Substitutions in an antibody Fv against a DUF5655 protein

The target is a DUF5655 domain-containing protein from Hymenobacteraceae.

Target sequence: MWTCPTCAQEFLRTNQTHSCLDKTEEDFLRGKSEVTVGLYRHFLEQYRTIGEFRVHPAKTMISLAKNTRFCSVHQLGRNFIDVCLPLNKVYDNTLCFHKIGHVGDQDINHYVRIYDKEDLNEEVLHYMKMAYDADALKGKSRS

The site joins a loop and the adjoining strand, which offer hydrophobic side chains and exposed backbone, to an acidic, partly helical stretch. The binder is an antibody Fv, numbered sequentially along each chain.

Starting design: VH: EVTLKESGPALVKPTQTLTLTCTFSGFSSSPLSTVDGWIRQPPGKALEWLANILKSDRKLYNPSLKNRLTISKDTSKNQVVLTMTNMDPVDTATYYCARSDGRFFGVWGQGTMVTVSS VL: DIQMTQSPSSLSASVGDRVTITCLASEDIGIFLAWYQQKPGKAPKLLIYAISNLQSGVPSRFSGSGSGTDYTLTISSLQPEDFATYYCQQLDMRRSTFGGGTKVEIK

Predicted complex (target, then binder):
């Protein structure tokens, strides 16, 4: 067991790579309304129906990852959550993405703002699965 | 391609309930998401959205009219139905149905004029 | 819920003029904005979706721009067939609203 001398976090390996500025899931949820926390937990429950993943709270957002990050919770608002799905092309002929933007390489960030549980409908779940499956293919291509 | 046709009464008396049917015909490649909607336009006036029904059966209504409107669909008949209660002469308008195939309303019916008069 | 304020309500223009129509939303609507053209006695026709994408068959003289709450339809060189009424629309999974319309008339 190794204790980071800077942040006092404990790890199994000496000098394990990490960010001392990463928050906990509880840090992101602290002070948020019951509506917003409920939407966040429901979103995670819906993603669990698609597949297994890790929740990685970072400095500014909560990432969902399996091989790489396939989704992030960008904002926990007053009565909504914003989530980001990186996809391989632009899907602007839908009713679910309020913002689409490029960040980095080949992926195109698609943003869904969720105000109630019914906003996670069949179409949104389809794109959630698309982002998840794209990450699974990245894991296979590393052979 | 899909075509849309509105059907229903041309004349309705005040206080009666209006029922309009939108019938879809022609070949359709069903996209992942569709929205079917009803829009009205009083003579010489602006378009007013009434209601939408999503592929998931989620129903959305104009807030100022929601107590008077009911939208439903019958997929076995390729129909979307709008019911509007307690009709009044101010409801005299052309009523359109329209369909989104994952876009905004790209396909419209030609409209049906409904006059509300004694 | 959402209000869409369209201006001007009417304008007069000549063939070849550049025409600009503005739509203001009461809140940030993102890319959930479309533009329609309607000629007398006809159903509306979709021109532009998701702010700036031209619908198939729409001439390139039509363009859309904007973000947040402020959106603009531009006709770069008005043609005789463009004299019509134009509407903006917000539409998403939860709600929809049309603007009040802009009538473009021959000067």
């Amino acid at each position: 067991m190794w204790t980071c001398p800077t942040c006092a976090q404990e790890f199994l390996r000496t000098n394990q790579t990490h960010s001392c500025l990463d928050k906990t899931e509880e840090d992101f949820l602290r002070g948020k309304s019951e509506v917003t926390v409920g939407l966040y937990r429901h979103f995670l429950e819906q993603y669990r129906t698609i597949g297994e993943f890790r929740v990685h709270p970072a400095k500014t957002m909560i990432s969902l990852a399996k091989n790489t990050r396939f989704c992030s919770v960008h904002q926990l608002g007053r009565n909504f959550i914003d989530v980001c799905l990186p996809l391989n092309k632009v899907y602007d002929n839908t009713l679910c993405f309020h913002k689409i933007g490029h960040v980095g390489d080949q992926d195109i960030n698609h943003y869904v703002r969720i105000y109630d549980k019914e906003d996670l409908n069949e179409e949104v779940l389809h794109y959630m699965k698309m982002a998840y499956d794209a990450d699974a293919l990245k894991g296979k291509s590393r052979s | 391609e899909v075509t849309l046709k509105e059907s229903g009464p041309a004349l309705v008396k005040p206080t009666q309930t209006l029922t309009l049917t939108c019938t879809f015909s022609g070949f359709s490649s069903s996209p992942l998401s569709t929205v079917d909607g009803w829009i009205r336009q009083p003579p010489g006036k602006a378009l007013e959205w009434l209601a939408n029904i999503l592929k998931s059966d989620r129903k959305l209504y104009n807030p100022s009219l929601k107590n008077r409107l009911t939208i439903s669909k019958d997929t076995s008949k390729n129909q979307v139905v709008l019911t509007m209660t307690n009709m009044d002469p101010v409801d005299t308008a052309t009523y359109y149905c329209a369909r989104s195939d994952g876009r905004f309303f790209g396909v419209w019916g030609q409209g049906t004029m409904v006059t509300v008069s004694s | 819920d959402i209000q869409m304020t369209q201006s001007p309500s009417s304008l007069s223009a000549s063939v070849g003029d550049r025409v600009t129509i503005t739509c203001l939303a009461s809140e940030d609507i993102g890319i959930f904005l479309a533009w329609y053209q309607q000629k007398p006695g006809k159903a509306p026709k979709l021109l532009i979706y998701a702010i700036s994408n031209l619908q198939s068959g729409v001439p390139s003289r039509f363009s859309g721009s904007g973000s947040g709450t402020d959106y603009t339809l531009t006709i770069s060189s008005l043609q005789p067939e463009d004299f019509a009424t134009y509407y903006c629309q917000q539409l998403d999974m939860r709600r929809s609203t049309f603007g009040g319309g802009t009538k473009v008339e021959i000067k």

At the start, VH V35 and VL F32, L91 and M93 gather around target L95. The VH CDR3 loop hydrogen bonds to target N93 and T94, VL I31 pairs its backbone with that of target H98, and VH R58 reaches the acidic stretch at D116 and D119. All structures and binding outcomes here are computed predictions, not measurements.

The first design makes VH V35N, in CDR1, which in this model appears to leave the Fv far worse at binding than the start. The valine rests against target L95, and a polar amide is probably a poor partner for that leucine. The variant cannot be placed reliably on the target, so its own contacts are unknown. The starting design remains the current lead.

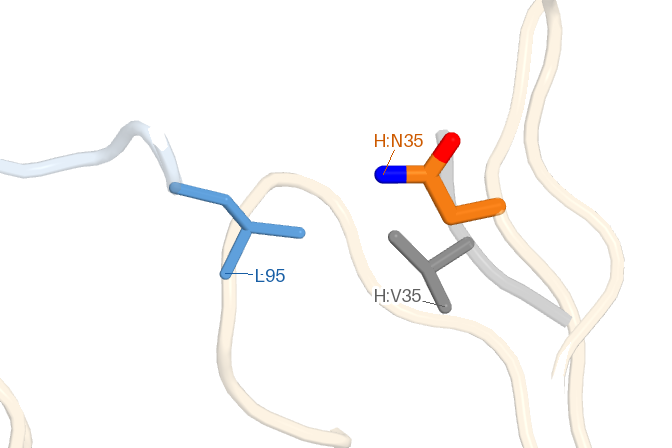
VH V35N is overlaid on the earlier design's pose beside target L95, with the old side chain gray, the new one orange and the target residue blue. Each close-up shows one of several predicted models, with close polar atoms joined by dashes; the discussion ignores those that don't recur across predictions.

All told, the next design, VH R103G in CDR3, is predicted to bind more strongly. The arginine lies against target N93 and hydrogen bonds to it through its backbone, whereas glycine only grazes N93, T94 and L95. VH R58 also stops packing against target E118. Lost contacts do not explain a gain, though the broad guanidinium group may be awkward to accommodate beside this loop. This design becomes the current lead.

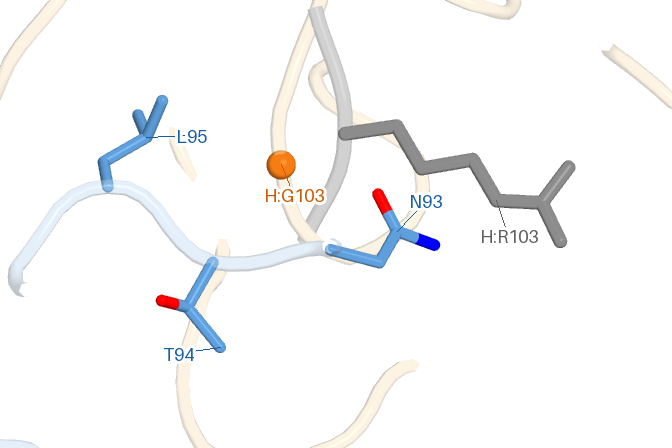
VH R103G is shown with target N93, T94 and L95.

At the same position, VH G103Y is predicted to strongly disfavor complex formation. Tyrosine packs against target N93, which glycine only brushes, so contact with that residue is evidently not enough. A rigid ring may keep CDR3 from settling against the target loop. The glycine stays.

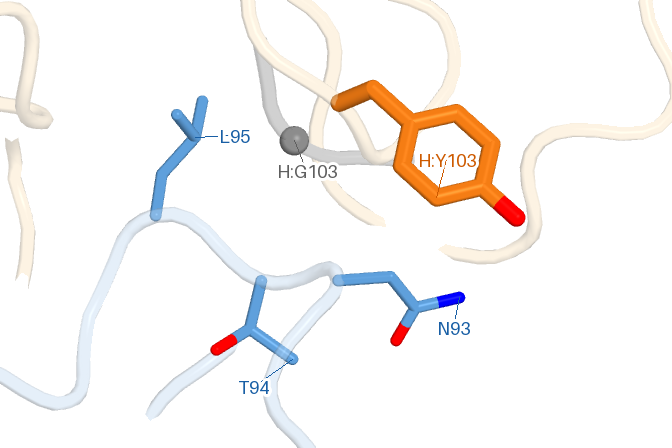
VH G103Y is shown with target N93, T94 and L95.

Bearing the VH R58K substitution in CDR2, the Fv is expected to bind less strongly. In the current lead, the arginine forms salt bridges with target D116, E118 and D119, while lysine scarcely reaches E118 and D119. The charge is the same, so the difference probably lies in arginine's length and its ability to span neighboring carboxylates. Arginine is kept.

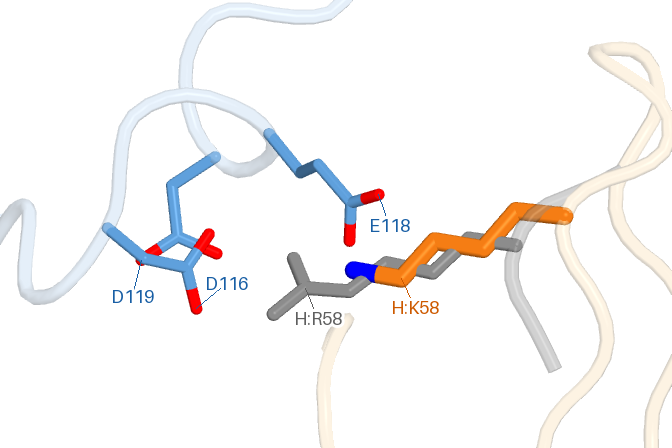
VH R58K is shown with target D116, E118 and D119.

Predicted affinity after VH D101E, in CDR3, stands about level with that of the current lead. The aspartate's backbone hydrogen bond to target N93 gives way to a glancing contact. Elsewhere, VL I31 gains packing against target D92, and VL R94 loses its salt bridge to target D119. These shifts may offset each other, and the substitution is not carried forward.

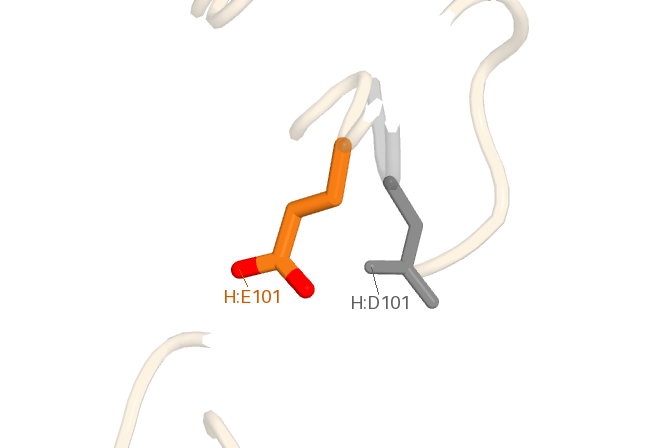
VH D101E is shown with no target residue near enough to draw.

In this model, VL F32N in CDR1 appears to make the Fv a better binder. The phenylalanine spreads across target L95, C96, F97 and H98, whereas asparagine hydrogen bonds to the backbone of F97. VL L91 comes away from target L95, but VH engages more closely: its L54 meets target L95, its K55 forms a salt bridge with target E122, and its R58 packs against target E118. The smaller amide plausibly satisfies exposed backbone while letting the whole Fv seat differently. This design is now the current lead.

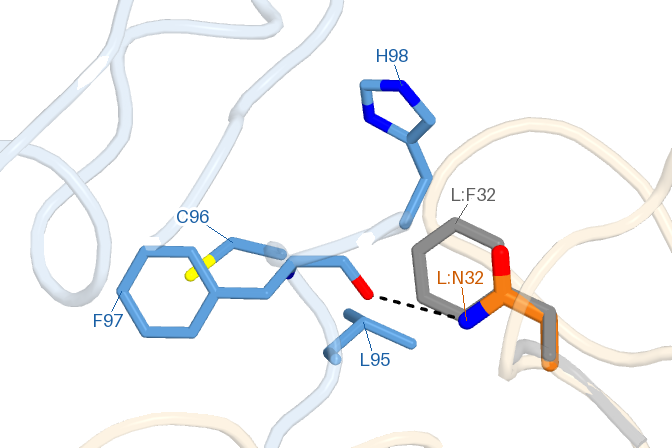
VL F32N is shown with target L95, C96, F97 and H98.

The design with VH L32E, in CDR1, is computed to bind far more weakly. Leucine lies against E123 and H126 on the target helix, and glutamate makes only marginal contact with them. It likely suffers both from losing nonpolar surface and from bringing a negative charge up to E123. The VH L54 contact with target L95 and the VH K55 salt bridge are among the other losses, and a regained backbone hydrogen bond between VH G102 and target T94 does not compensate. Leucine stays.

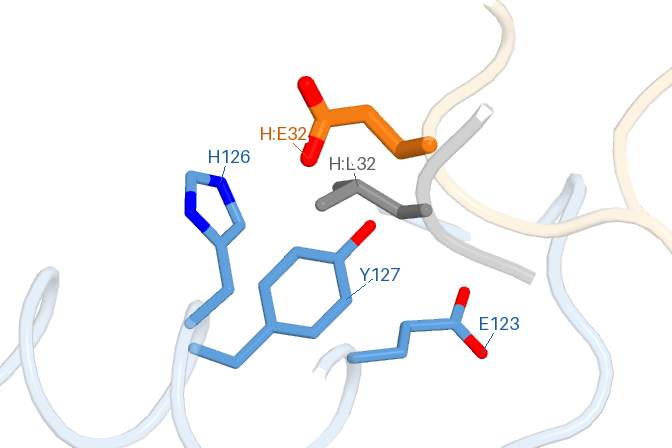
VH L32E is shown with target E123, H126 and Y127.

VH D57G, in CDR2, is predicted to leave complex formation essentially unaffected. Neither aspartate nor glycine keeps up any contact with the target, which fits a position outside the working interface. The current lead is unchanged.

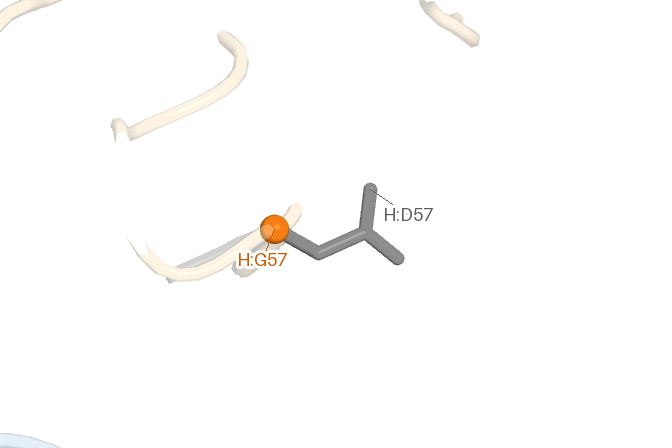
VH D57G is shown with no target residue near enough to draw.

Bearing both VH S33W in CDR1 and VL R94W in CDR3, the Fv is predicted to bind less strongly. VH S33 packs against and hydrogen bonds to target E123, while its replacement lies across E122, E123, H126 and Y127. VL R94 rests on target Y115 and forms a salt bridge with D119, while tryptophan there contacts L95, C96, D119, N121 and V124. Among other shifts, VL D92 gains a hydrogen bond to target Y115, and VH L54 and K55 lose their contacts. Broader packing seems a poor trade for polar pairing on this acidic surface, although neither substitution can be blamed alone. Both are dropped.

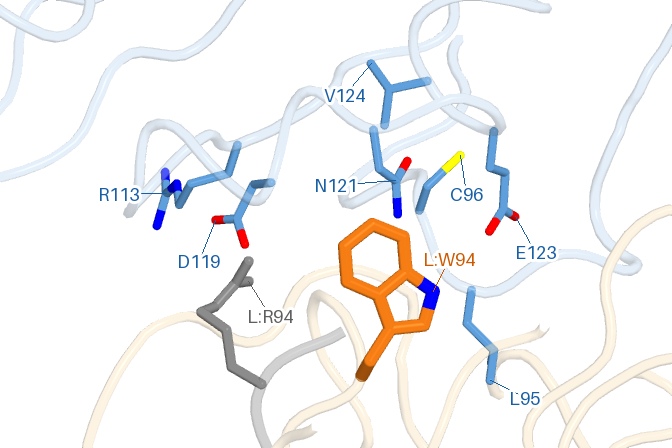
VL R94W is shown with target residues including L95, C96, D119, N121 and V124.

Computed affinity after VH G103T together with VL D92L, each in its chain's CDR3, falls far below that of the current lead. The original residues make only light contact, the glycine with target N93, T94 and L95 and the aspartate with L95. The variant has no dependable pose, so contacts cannot explain the drop. A branched threonine could strain its loop, or the aspartate could have a structural role, but this design cannot separate the two. Neither is kept.

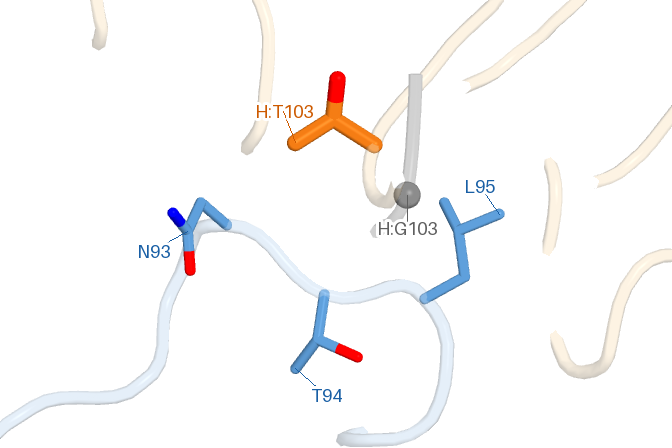
VH G103T is shown with target N93, T94 and L95.

In this model, VL M93L in CDR3 appears to leave the Fv much worse at binding. Methionine extends across target L95, C96, D119 and V124, while leucine reaches only L95 and C96. VH F104 and VL L91 move onto target L95, but VH L54 leaves it and the VH K55 salt bridge breaks. The site seems to need methionine's long, flexible, unbranched shape as well as its hydrophobicity. Methionine is retained.

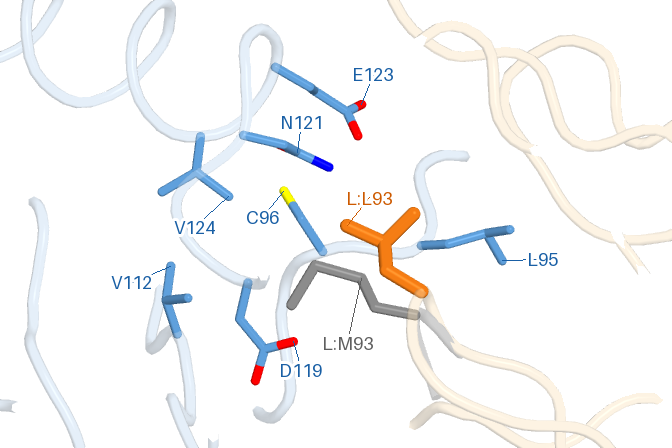
VL M93L is shown with target residues including L95, C96, D119 and V124.

All told, the design combining VH S56D in CDR2 with VH G103K in CDR3 is predicted to bind more strongly. The serine has no persistent contact, and aspartate only skims target E118 and N121. Lysine does much more than glycine: its backbone hydrogen bonds to target N93, and its side chain packs along T94 and L95 and hydrogen bonds to the backbone of T94 and F97. VL N32 meanwhile gives up its bond to target F97 and packs against H98. A slender chain ending in an amine may reach backbone carbonyls in a way that arginine and tyrosine do not. The contacts point toward the lysine, but neither substitution is tested alone. Both pass into the current lead.

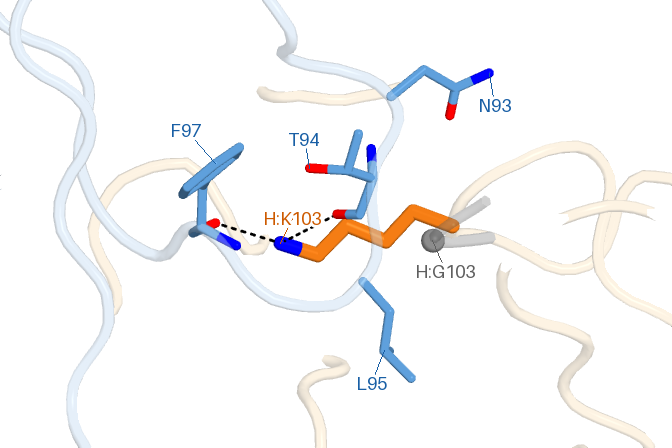
VH G103K is shown with target N93, T94, L95 and F97.

Modelled affinity after VL Y49N, a framework substitution, stands roughly level with that of the current lead. Tyrosine leans on target N93 and asparagine hardly meets it, which suggests that this packing contributes little. The tyrosine remains.

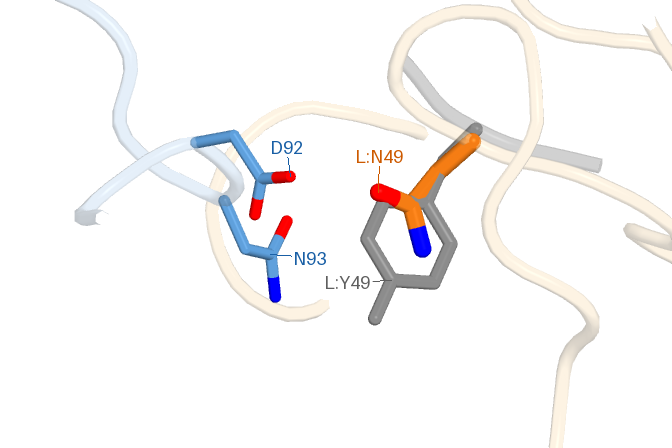
VL Y49N is shown with target D92 and N93.

VL M93H is predicted to disfavor complex formation. Methionine now packs against target L95, C96 and D119. Histidine keeps L95 and D119 and adds a hydrogen bond to the latter, but loses C96. VH S33 also loses its packing against target L95 and its hydrogen bond to E123. As with leucine, a shorter, less flexible side chain seems to fit poorly, and methionine stays.

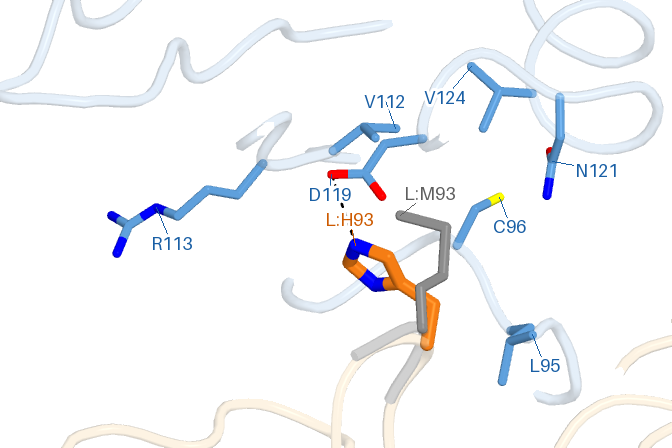
VL M93H is shown with target residues including L95, C96 and D119.

The best design overall carries VH S56D, VH R103K (by way of glycine) and VL F32N. It has a confidently modelled interface and is predicted to bind far better than the start.

Final design: VH: EVTLKESGPALVKPTQTLTLTCTFSGFSSSPLSTVDGWIRQPPGKALEWLANILKDDRKLYNPSLKNRLTISKDTSKNQVVLTMTNMDPVDTATYYCARSDGKFFGVWGQGTMVTVSS VL: DIQMTQSPSSLSASVGDRVTITCLASEDIGINLAWYQQKPGKAPKLLIYAISNLQSGVPSRFSGSGSGTDYTLTISSLQPEDFATYYCQQLDMRRSTFGGGTKVEIK

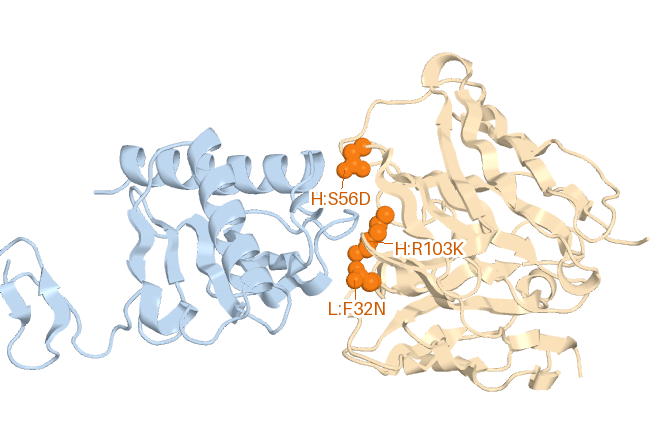
The final complex is shown with the target pale blue, the binder pale orange and the side chains that differ from the start as orange spheres.

Against this target, the predictions favor nonpolar packing around target L95, supplied by VH V35, VH L54 and an unbranched methionine at VL 93, with VH L32 on the nearby helix. Along the target's N93 to H98 stretch, they favor backbone pairing from VL I31, a small amide at VL 32, and lysine at VH 103, seen only alongside VH D56. The acidic surface is best met with complementary polar groups: arginines at VH 58 and VL 94 for target D116 and D119, VH K55 for target E122, and VH S33 for target E123. VH 57, VH 101 and VL 49 tolerate the substitutions tried. The predictions argue against a polar residue at VH 35, an acid at VH 32, an aromatic ring at VH 103, paired tryptophans at VH 33 and VL 94, and even conservative swaps that shorten the reach of VH R58 or VL M93.